A binder for this site on a CENP-V/GFA domain-containing protein from Dikarya faces a mixed chemical problem. The surface, built largely from loops, sets charged side chains and exposed backbone beside aromatic and aliphatic groups, so covering its nonpolar parts risks burying polar groups without partners.

The target sequence is: MSLTEDKSKPYIPLAGLASDGWSKEDEATATCFCGEVQLVFPTNGPGLVDTFLCNCTDCRKLTASMFASNFTIDDKYLKHVRGQENLKTFGQSKTIGSGNKMTNYFCSNCGTLMYRRGEAFPGVSILRIGTVDDFNLHETKLKPRVEQFTKDRVGWFHGLEGVRQVEGSAYT

The starting 66-residue minibinder is: GLTVTTFTEINEIDGELYLRVYVTVVDENGKTYIRIGVTELDPDEEVDVEEIIEELLQVILDFMNQ

Predicted structure:
């Protein structure tokens, strides 16, 4: 007997310490590793603004990984269902060519980076695809539409096949 | 003065067409502010691109005046 995996249905494995993530037709949860911070975000437009992978050197440092996988949410559709008071911030502008400040928002207990906000991007939050509890969304609605800073891509990562490639920023 | 530029594109994702509208403002100090609007294209409805641009621009301007 074979099983057919249907990626249009929710798949919420036990990952991290919380088990109360969910996914509905138009909204889903993103939860930090320890479960203290949980967000609800729209899974379609107009609130789901974009999805992208970034190879830039700041992103590699920030994620402690070879790239960041991101999606951008209009703040008027982003809900902090718990733990907003547990978010710590780190903001700086020293490595940013425009001088505009970027601020990281991370869980003070487990360190999970939940989103970034930038002065250059008013009214949106840039969330991390890996915080999303429905893992099938990682492969469908949240699959990166564009890969940016390919000039900084580590040599053994071949990039996203069939996805628009940009040597620098796709947004400037 | 402020420099305002706009850009639009149409993308197809999983068989659905989307209009993406980009509004960029560069202030007198050279700082850049960007907003993107996304709208699914419905063949039975007209999309008012200028209205979308005005809405996105207003978000940027409100932010700059804080």
């Amino acid at each position: 007997m074979s099983l057919t995996e249907d990626k249009s249905k929710p798949y919420i494995p036990l990952a991290g310490l919380a088990s109360d993530g969910w996914s509905k037709e138009d909204e889903a949860t993103a939860t930090c590793f320890c479960g203290e911070v949980q967000l609800v975000f729209p899974t379609n437009g107009p609130g789901l603004v974009d999805t992208f992978l970034c190879n830039c050197t700041d992103c590699r440092k920030l994620t402690a990984s070879m790239f960041a996988s991101n999606f951008t949410i209009d703040d008027k559709y982003l809900k902090h269902v718990r733990g907003q008071e547990n978010l710590k911030t780190f903001g700086q502008s020293k490595t940013i060519g425009s001088g505009n400040k970027m601020t990281n928002y991370f869980c003070s207990n487990c360190g999970t980076l939940m989103y970034r906000r930038g002065e250059a991007f008013p009214g949106v939050s840039i969330l991390r695809i890996g915080t999303v509890d429905d893992f099938n969304l990682h492969e469908t609605k949240l699959k990166p539409r564009v890969e940016q800073f390919t000039k900084d891509r580590v040599g053994w990562f071949h990039g996203l096949e069939g996805v628009r490639q940009v040597e620098g920023s796709a947004y400037t | 003065g402020l420099t305002v530029t706009t850009f639009t594109e149409i993308n197809e994702i999983d068989g659905e067409l989307y209009l993406r509208v980009y509004v960029t403002v560069v202030d007198e100090n050279g700082k850049t502010y960007i907003r993107i609007g996304v709208t699914e294209l419905d063949p039975d409805e007209e999309v008012d691109v200028e209205e979308i641009i005005e809405e996105l621009l207003q978000v940027i301007l409100d932010f700059m005046n804080q």

All structures and binding outcomes here are predicted, not measured. Each design applies swaps to the baseline, the best binder so far, beginning with the starting sequence.

## Design 1

Per the model, Arg20His/Lys31Arg/Ile36Val/Val38Ile probably impairs recognition of the target severely. In the baseline, Arg20 on strand 2 forms a salt bridge with target Asp50. On strand 3, Lys31 pairs with target Glu119, while Ile36 and Val38 rest against target Val49. The variant cannot be placed reliably, so its contacts are unknown.

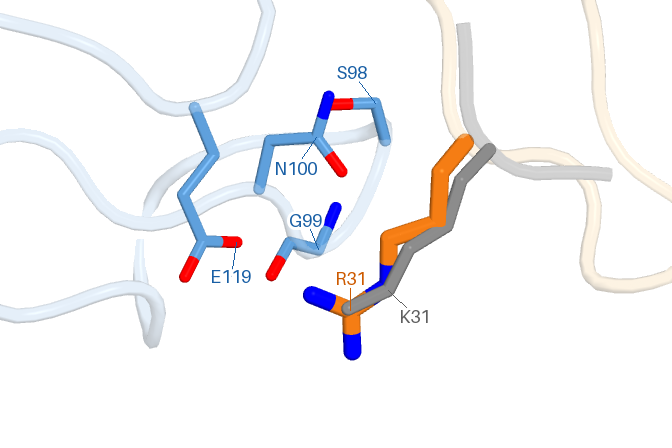
Lys31Arg overlaid on the baseline pose, with the old side chain gray, the new one orange and target residues, including Asn100 and Glu119, blue. Throughout, dashed lines are the polar contacts of just the one model drawn; only those that persist from model to model count as bonds in the text.

## Design 2

With Asn11Gln/Arg20His/Lys31Arg/Tyr33Ile, predicted affinity falls sharply. Originally, Asn11 grazes target Arg145 and Tyr33 lies against target Pro122. Again no dependable complex emerges. A shorter, mostly neutral histidine may fail to replace the Arg20 salt bridge, although both designs also share Lys31Arg.

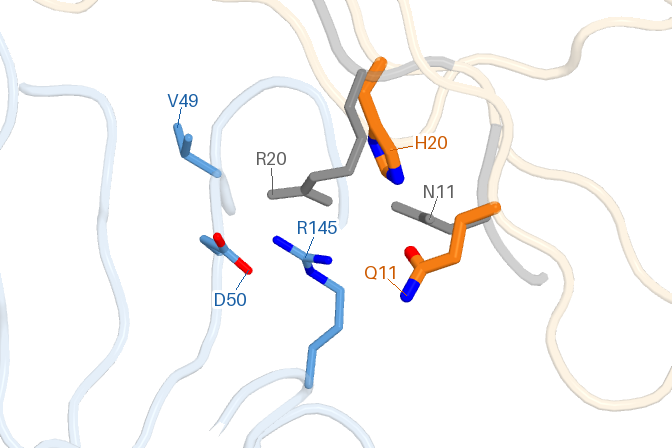
Arg20His and Asn11Gln overlaid on the baseline pose, near target Val49, Asp50 and Arg145.

## Design 3

The change is Arg20Gln/Tyr22Ile, and the modelled hold on the target is looser. On strand 2, Gln20 hydrogen-bonds to target Arg164, which also pairs with binder Glu9, and position 22 exchanges a marginal contact with target Arg145 for packing against Tyr171. These gains apparently do not repay the loss of arginine's bonds to target Val49 and Asp50 in this background.

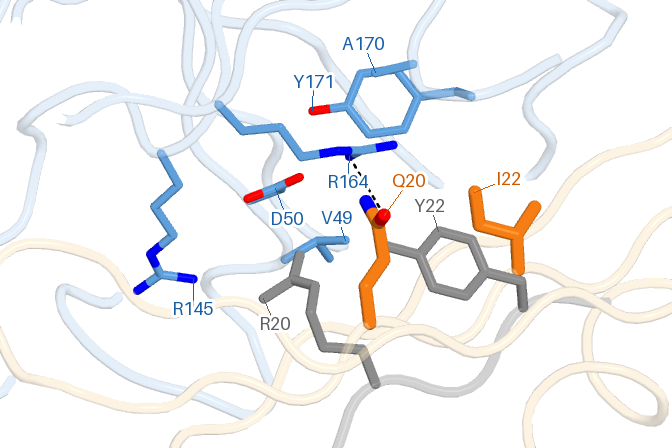
Arg20Gln/Tyr22Ile with target Asp50, Arg145, Arg164 and Tyr171.

## Design 4

For Glu9Tyr/Tyr33Leu/Ile34Phe/Phe63Tyr, computed binding deteriorates greatly versus the baseline. The swaps remove the carboxylate paired with target Arg145 and reshape side chains covering target Glu119, Phe121 and Pro122. Without a credible pose, the cause remains unresolved.

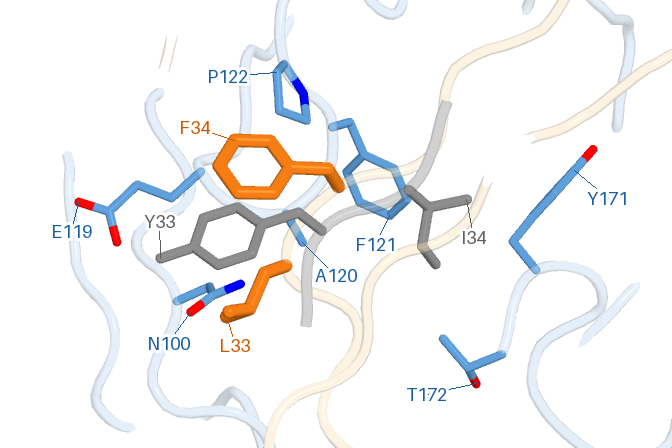
Ile34Phe and Tyr33Leu overlaid on the baseline pose, near target Ala120, Phe121 and Pro122.

## Design 5

Provided Asn11Asp/Asp14Tyr/Arg20Gln/Tyr22Ile is present, the binder's hold is expected to tighten, and this becomes the baseline. Loop position 14 previously had no stable partner. As tyrosine it lies against target Lys143, Pro144, Gly162 and Val163, and hydrogen-bonds to the backbones of Pro144 and Gly162. Binder Asp11 meets target Arg164, while Gln20 and Ile22 repeat their contacts from design 3.

The pose shifts, bringing binder Ile13 onto target Val163 and Tyr18 onto target Arg145, while Val38 leaves target Val49. Comparison with design 3 credits Asn11Asp/Asp14Tyr jointly, plausibly because a ring covers new surface and an acid suits the nearby arginines.

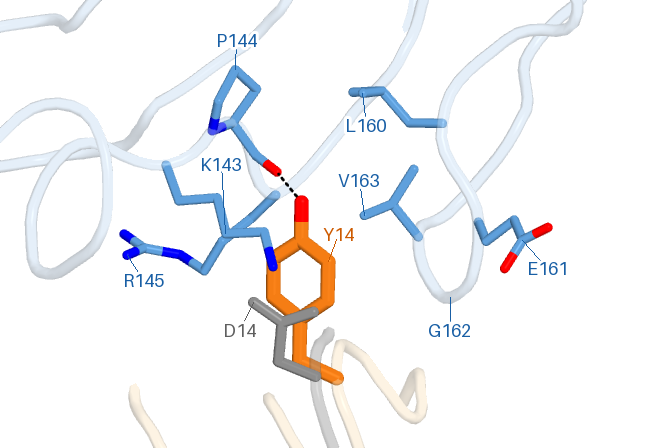
Asp14Tyr near target Lys143, Pro144, Gly162 and Val163, with the old binder overlaid on the new pose.

## Design 6

Glu9Gln/Arg35Ile is predicted to bind far more loosely than the baseline. On strand 1, the salt bridge to target Arg164 becomes a hydrogen bond. On strand 3, Ile35 touches target Pro122 but cannot reproduce arginine's bond to that backbone or its salt bridge with target Asp74. The pose moves, perhaps because both charge pairs help orient it.

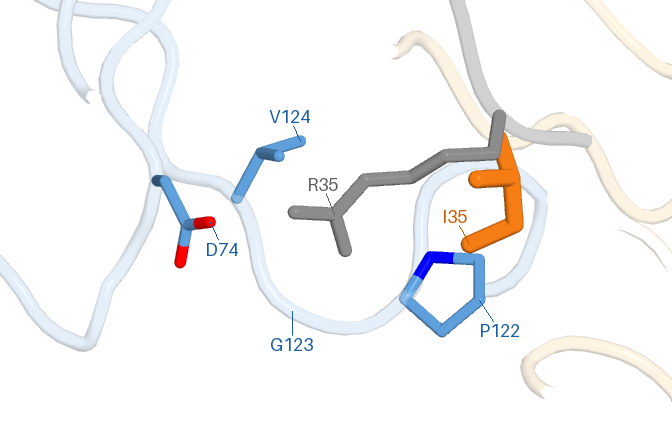
Arg35Ile with target Asp74, Pro122 and Val124.

## Design 7

In the model, Phe7His/Val38Gln probably weakens recognition greatly. Position 7 on strand 1 loses its faint contact with target Arg164, and Gln38 only skims target Asp50, where valine had packed. Binder Ile13 also leaves target Val163. These modest changes do not readily explain so large a decline.

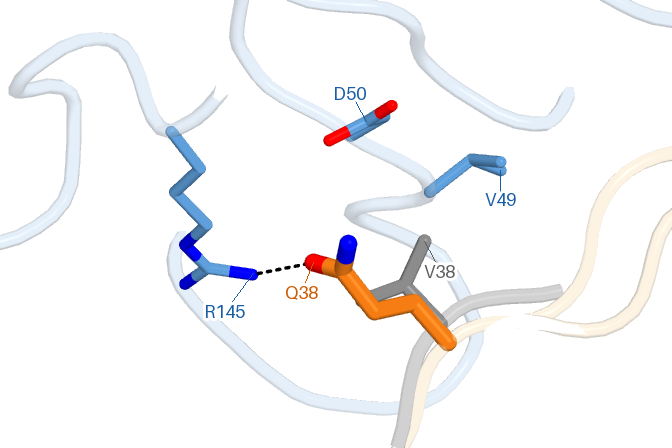
Val38Gln with target Val49, Asp50 and Arg145.

## Design 8

With Ile13Arg/Ile34Tyr/Val38Ile/Phe63Asn, computed affinity drops steeply. Arg13 trades packing against target Val163 for a salt bridge with Asp50, but brings positive charge close to target Arg145. Tyr34 adds contact with target Tyr171, Ile38 reaches target Val49, and Asn63 bonds to the target Glu119 backbone. The shifted pose breaks the Glu9 salt bridge and displaces binder Tyr14, which may outweigh these additions.

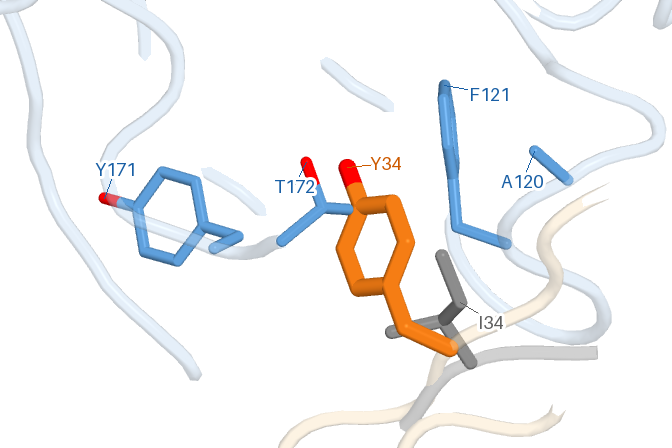
Ile34Tyr with target Phe121, Tyr171 and Thr172.

## Design 9

The swaps are Phe7Arg/Ile13Thr, and the predicted hold is tighter, making this the baseline. Both lie on strand 1. Where phenylalanine only brushed target Arg164, Arg7 hydrogen-bonds to the backbone of target Thr172. Thr13 retains isoleucine's packing against target Arg145 and Val163 and adds bonds to the backbones of Arg145 and Arg164.

Binder Asp11 and Gln20 also gain polar contacts with target Arg145. Threonine may suit this spot by combining a branched shape with a hydroxyl, though neither swap is tested alone.

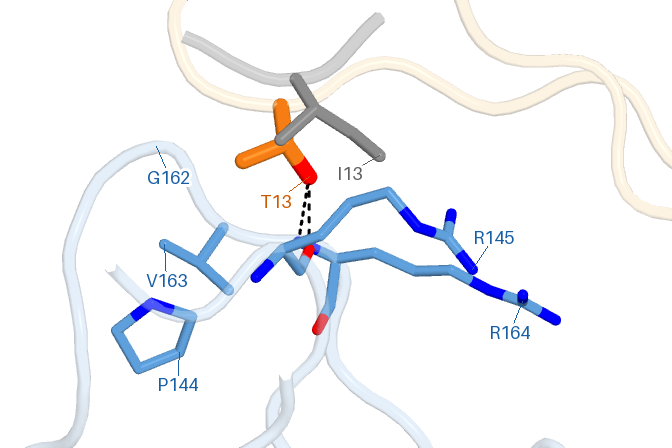
Ile13Thr with target Arg145, Val163 and Arg164.

## Design 10

For Tyr18Leu/Ile22Thr/Val38Ala/Phe63Met, modelled binding deteriorates markedly. Leu18 still meets target Arg145 and Met63 still meets target Pro122, but Thr22 loses target Tyr171, and Ala38 touches target Val49 instead of Asp50 and Arg145. Smaller side chains may seat the sheet less well, since binder Arg7 and Glu9 also lose their bonds.

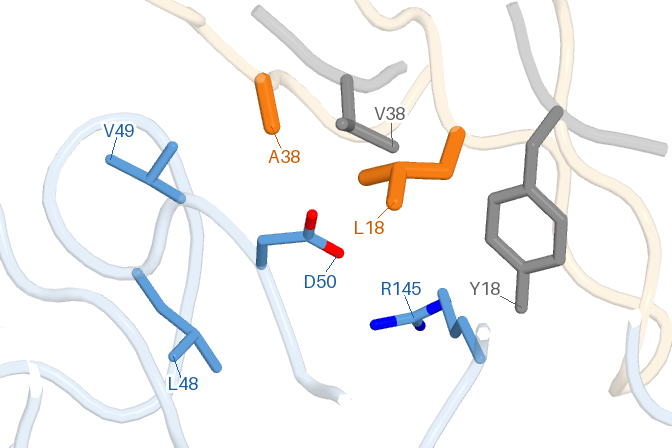
Val38Ala and Tyr18Leu with target Val49, Asp50 and Arg145.

## Design 11

Given Asp11Asn/Thr13Tyr/Val47Ile/Asp62Glu, the hold is expected to loosen substantially. Neutral Asn11 forfeits salt bridges to target Arg145 and Arg164, and Tyr13 lacks threonine's bonds to their backbones. Binder positions 47 and 62 make no persistent target contact before or after, so the strand 1 swaps are the likelier cause.

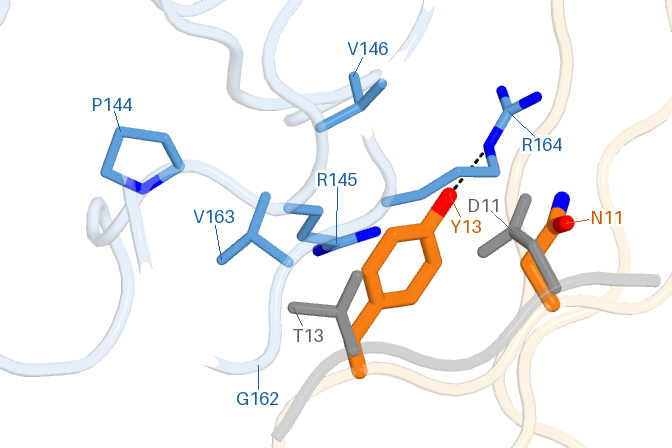
Thr13Tyr and Asp11Asn with target Arg145, Val163 and Arg164.

## Design 12

Tyr33Met/Ile36Phe is computed to bind much more loosely than the baseline. Tyr33 had covered target Pro122, and Ile36 had fitted against target Phe121 and Tyr171. A phenyl ring might crowd those aromatics, but no trustworthy pose is available to check this.

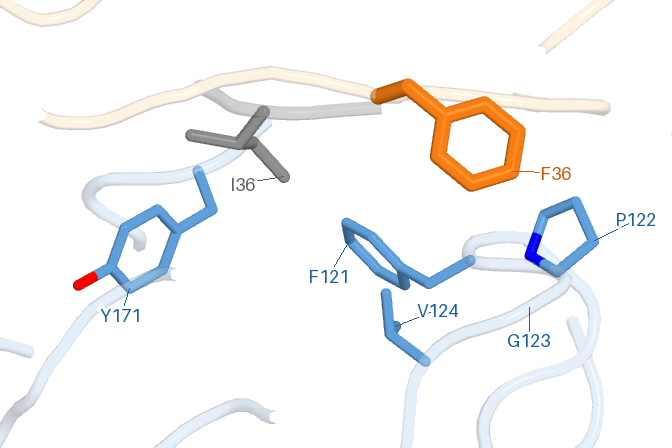
Ile36Phe overlaid on the baseline pose, near target Phe121, Pro122 and Tyr171.

## Design 13

Per the model, Asp11Ser/Ile22Ala/Ile34Met/Arg35Asn probably erodes recognition severely. Met34 preserves isoleucine's contacts, but Ser11 offers a hydrogen bond in place of salt bridges, Ala22 no longer reaches target Tyr171, and Asn35 disengages from target Asp74, Pro122 and Val124. Lost charge and reach together are a plausible explanation.

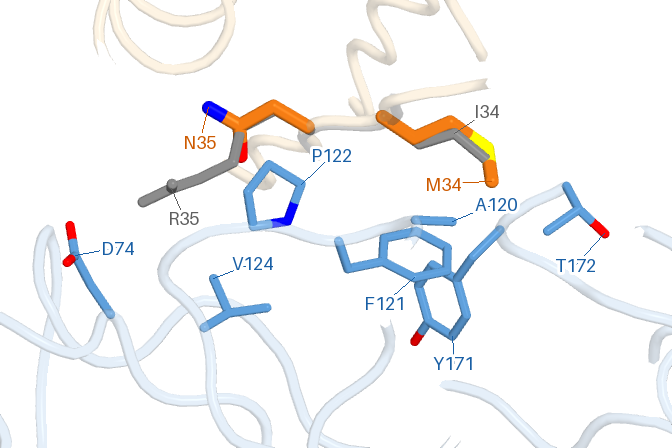
Ile34Met and Arg35Asn with target Asp74, Phe121 and Pro122.

## Design 14

With Ile22Leu/Arg35Val, predicted affinity falls. Leu22 keeps contact with target Tyr171 and adds Thr172, whereas Val35 scarcely reaches target Pro122 and cannot pair with Asp74. Removing the arginine therefore seems the costlier swap.

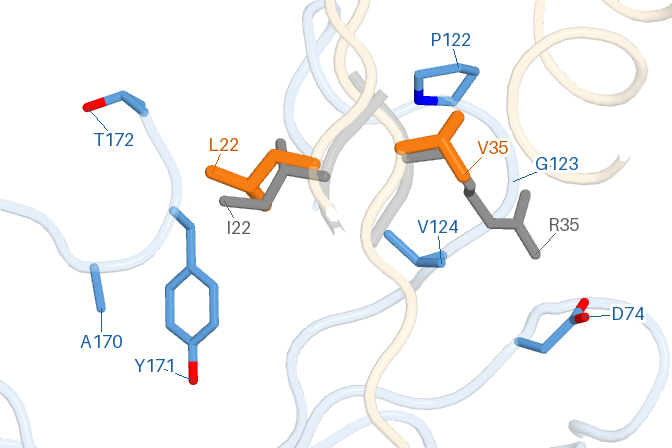
Ile22Leu/Arg35Val with target Asp74, Pro122, Tyr171 and Thr172.

## Design 15

The change is Tyr33Ala/Arg35Val, and the computed hold is looser. Alanine still touches target Pro122, as tyrosine did, while Val35 again loses the salt bridge to target Asp74. This recurrence implicates binder Arg35, although it is never replaced alone.

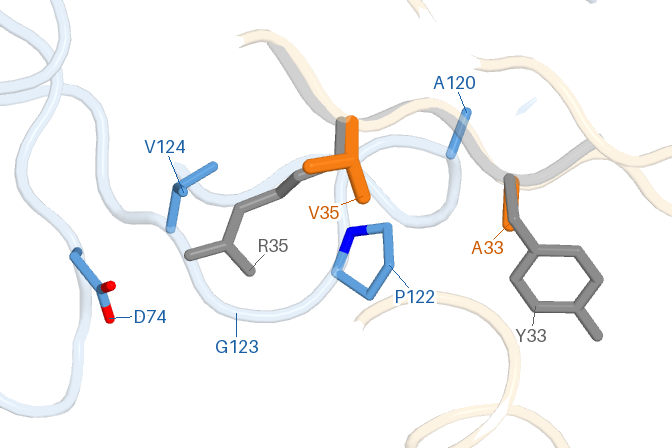
Tyr33Ala/Arg35Val with target Asp74, Pro122 and Val124.

## Design 16

For Thr13Tyr/Tyr14Gly, predicted binding declines sharply versus the baseline. Tyr13 spreads over target Lys143, Pro144, Arg145 and Val163 without threonine's hydrogen bonds, and Gly14 loses both its packing and the backbone bond to target Gly162. A ring one position earlier appears unable to replace the original pair.

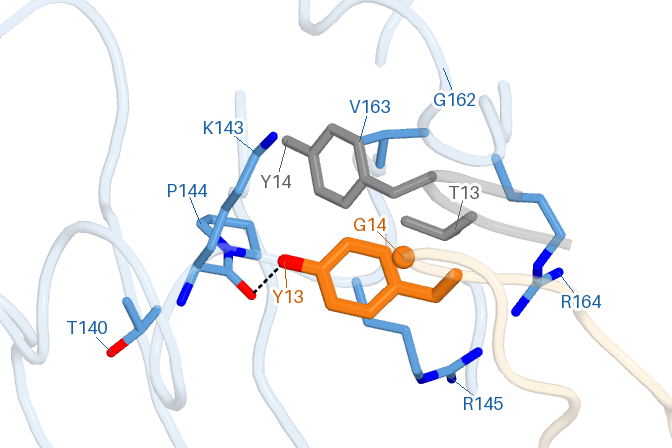
Thr13Tyr/Tyr14Gly with target Lys143, Arg145, Gly162 and Val163.

## Design 17

When Tyr18Phe/Gln20Met/Ile34Met/Phe63Arg is present, the hold is expected to loosen greatly. Phe18 and Met34 retain most earlier contacts, but Met20 lacks the amide that bonded to target Arg145, Arg164 and Ala170. On the helix, Arg63 gives up target Pro122. Both the polar and the packing losses may contribute.

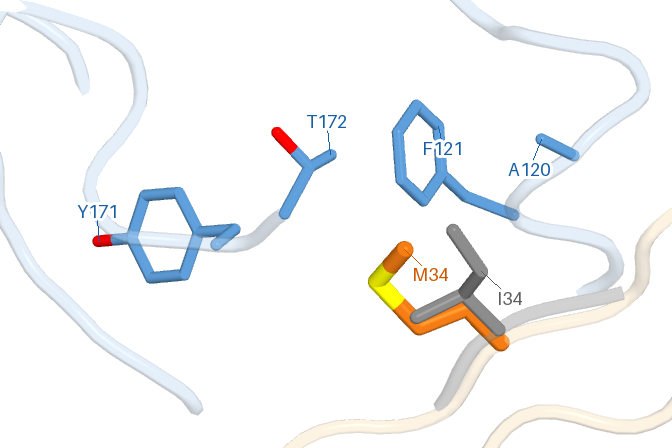
Ile34Met with target Ala120, Phe121, Tyr171 and Thr172.

## What the site asks of a binder

Design 9 is the best overall and is predicted to bind far better than the start. It carries Phe7Arg/Asn11Asp/Ile13Thr/Asp14Tyr/Arg20Gln/Tyr22Ile, and its interface is modelled with confidence.

Its sequence is: GLTVTTRTEIDETYGELYLQVIVTVVDENGKTYIRIGVTELDPDEEVDVEEIIEELLQVILDFMNQ

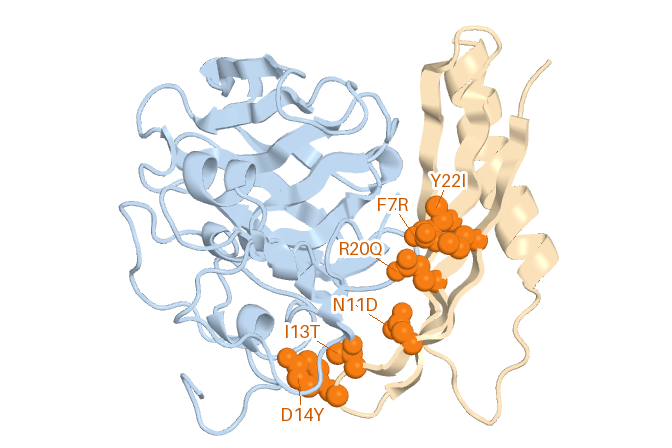
The final complex, with the target pale blue, the binder pale orange and side chains that differ from the start as orange spheres.

The predictions favor a polar network around target Arg145 and Arg164, supplied by acids at binder positions 9 and 11, a small hydroxyl-bearing residue at 13 and an amide at 20. Around it, they favor tyrosine at 14 against target Lys143 and Val163, arginine at 7 reaching the target Thr172 backbone, and arginine at 35 pairing with target Asp74.

For packing, they favor branched aliphatic residues at binder positions 22, 34 and 36 over target Phe121 and Tyr171, with the backbone of 34 bonded to target Ala120. Binder Tyr18, Val38 and the rings at 33 and 63 complete the interface. The changes to avoid appear to be neutralizing the salt bridges, enlarging position 13, shrinking position 22 and putting aromatics at 34 or 36. Because every design combines swaps, each single-position preference remains an inference.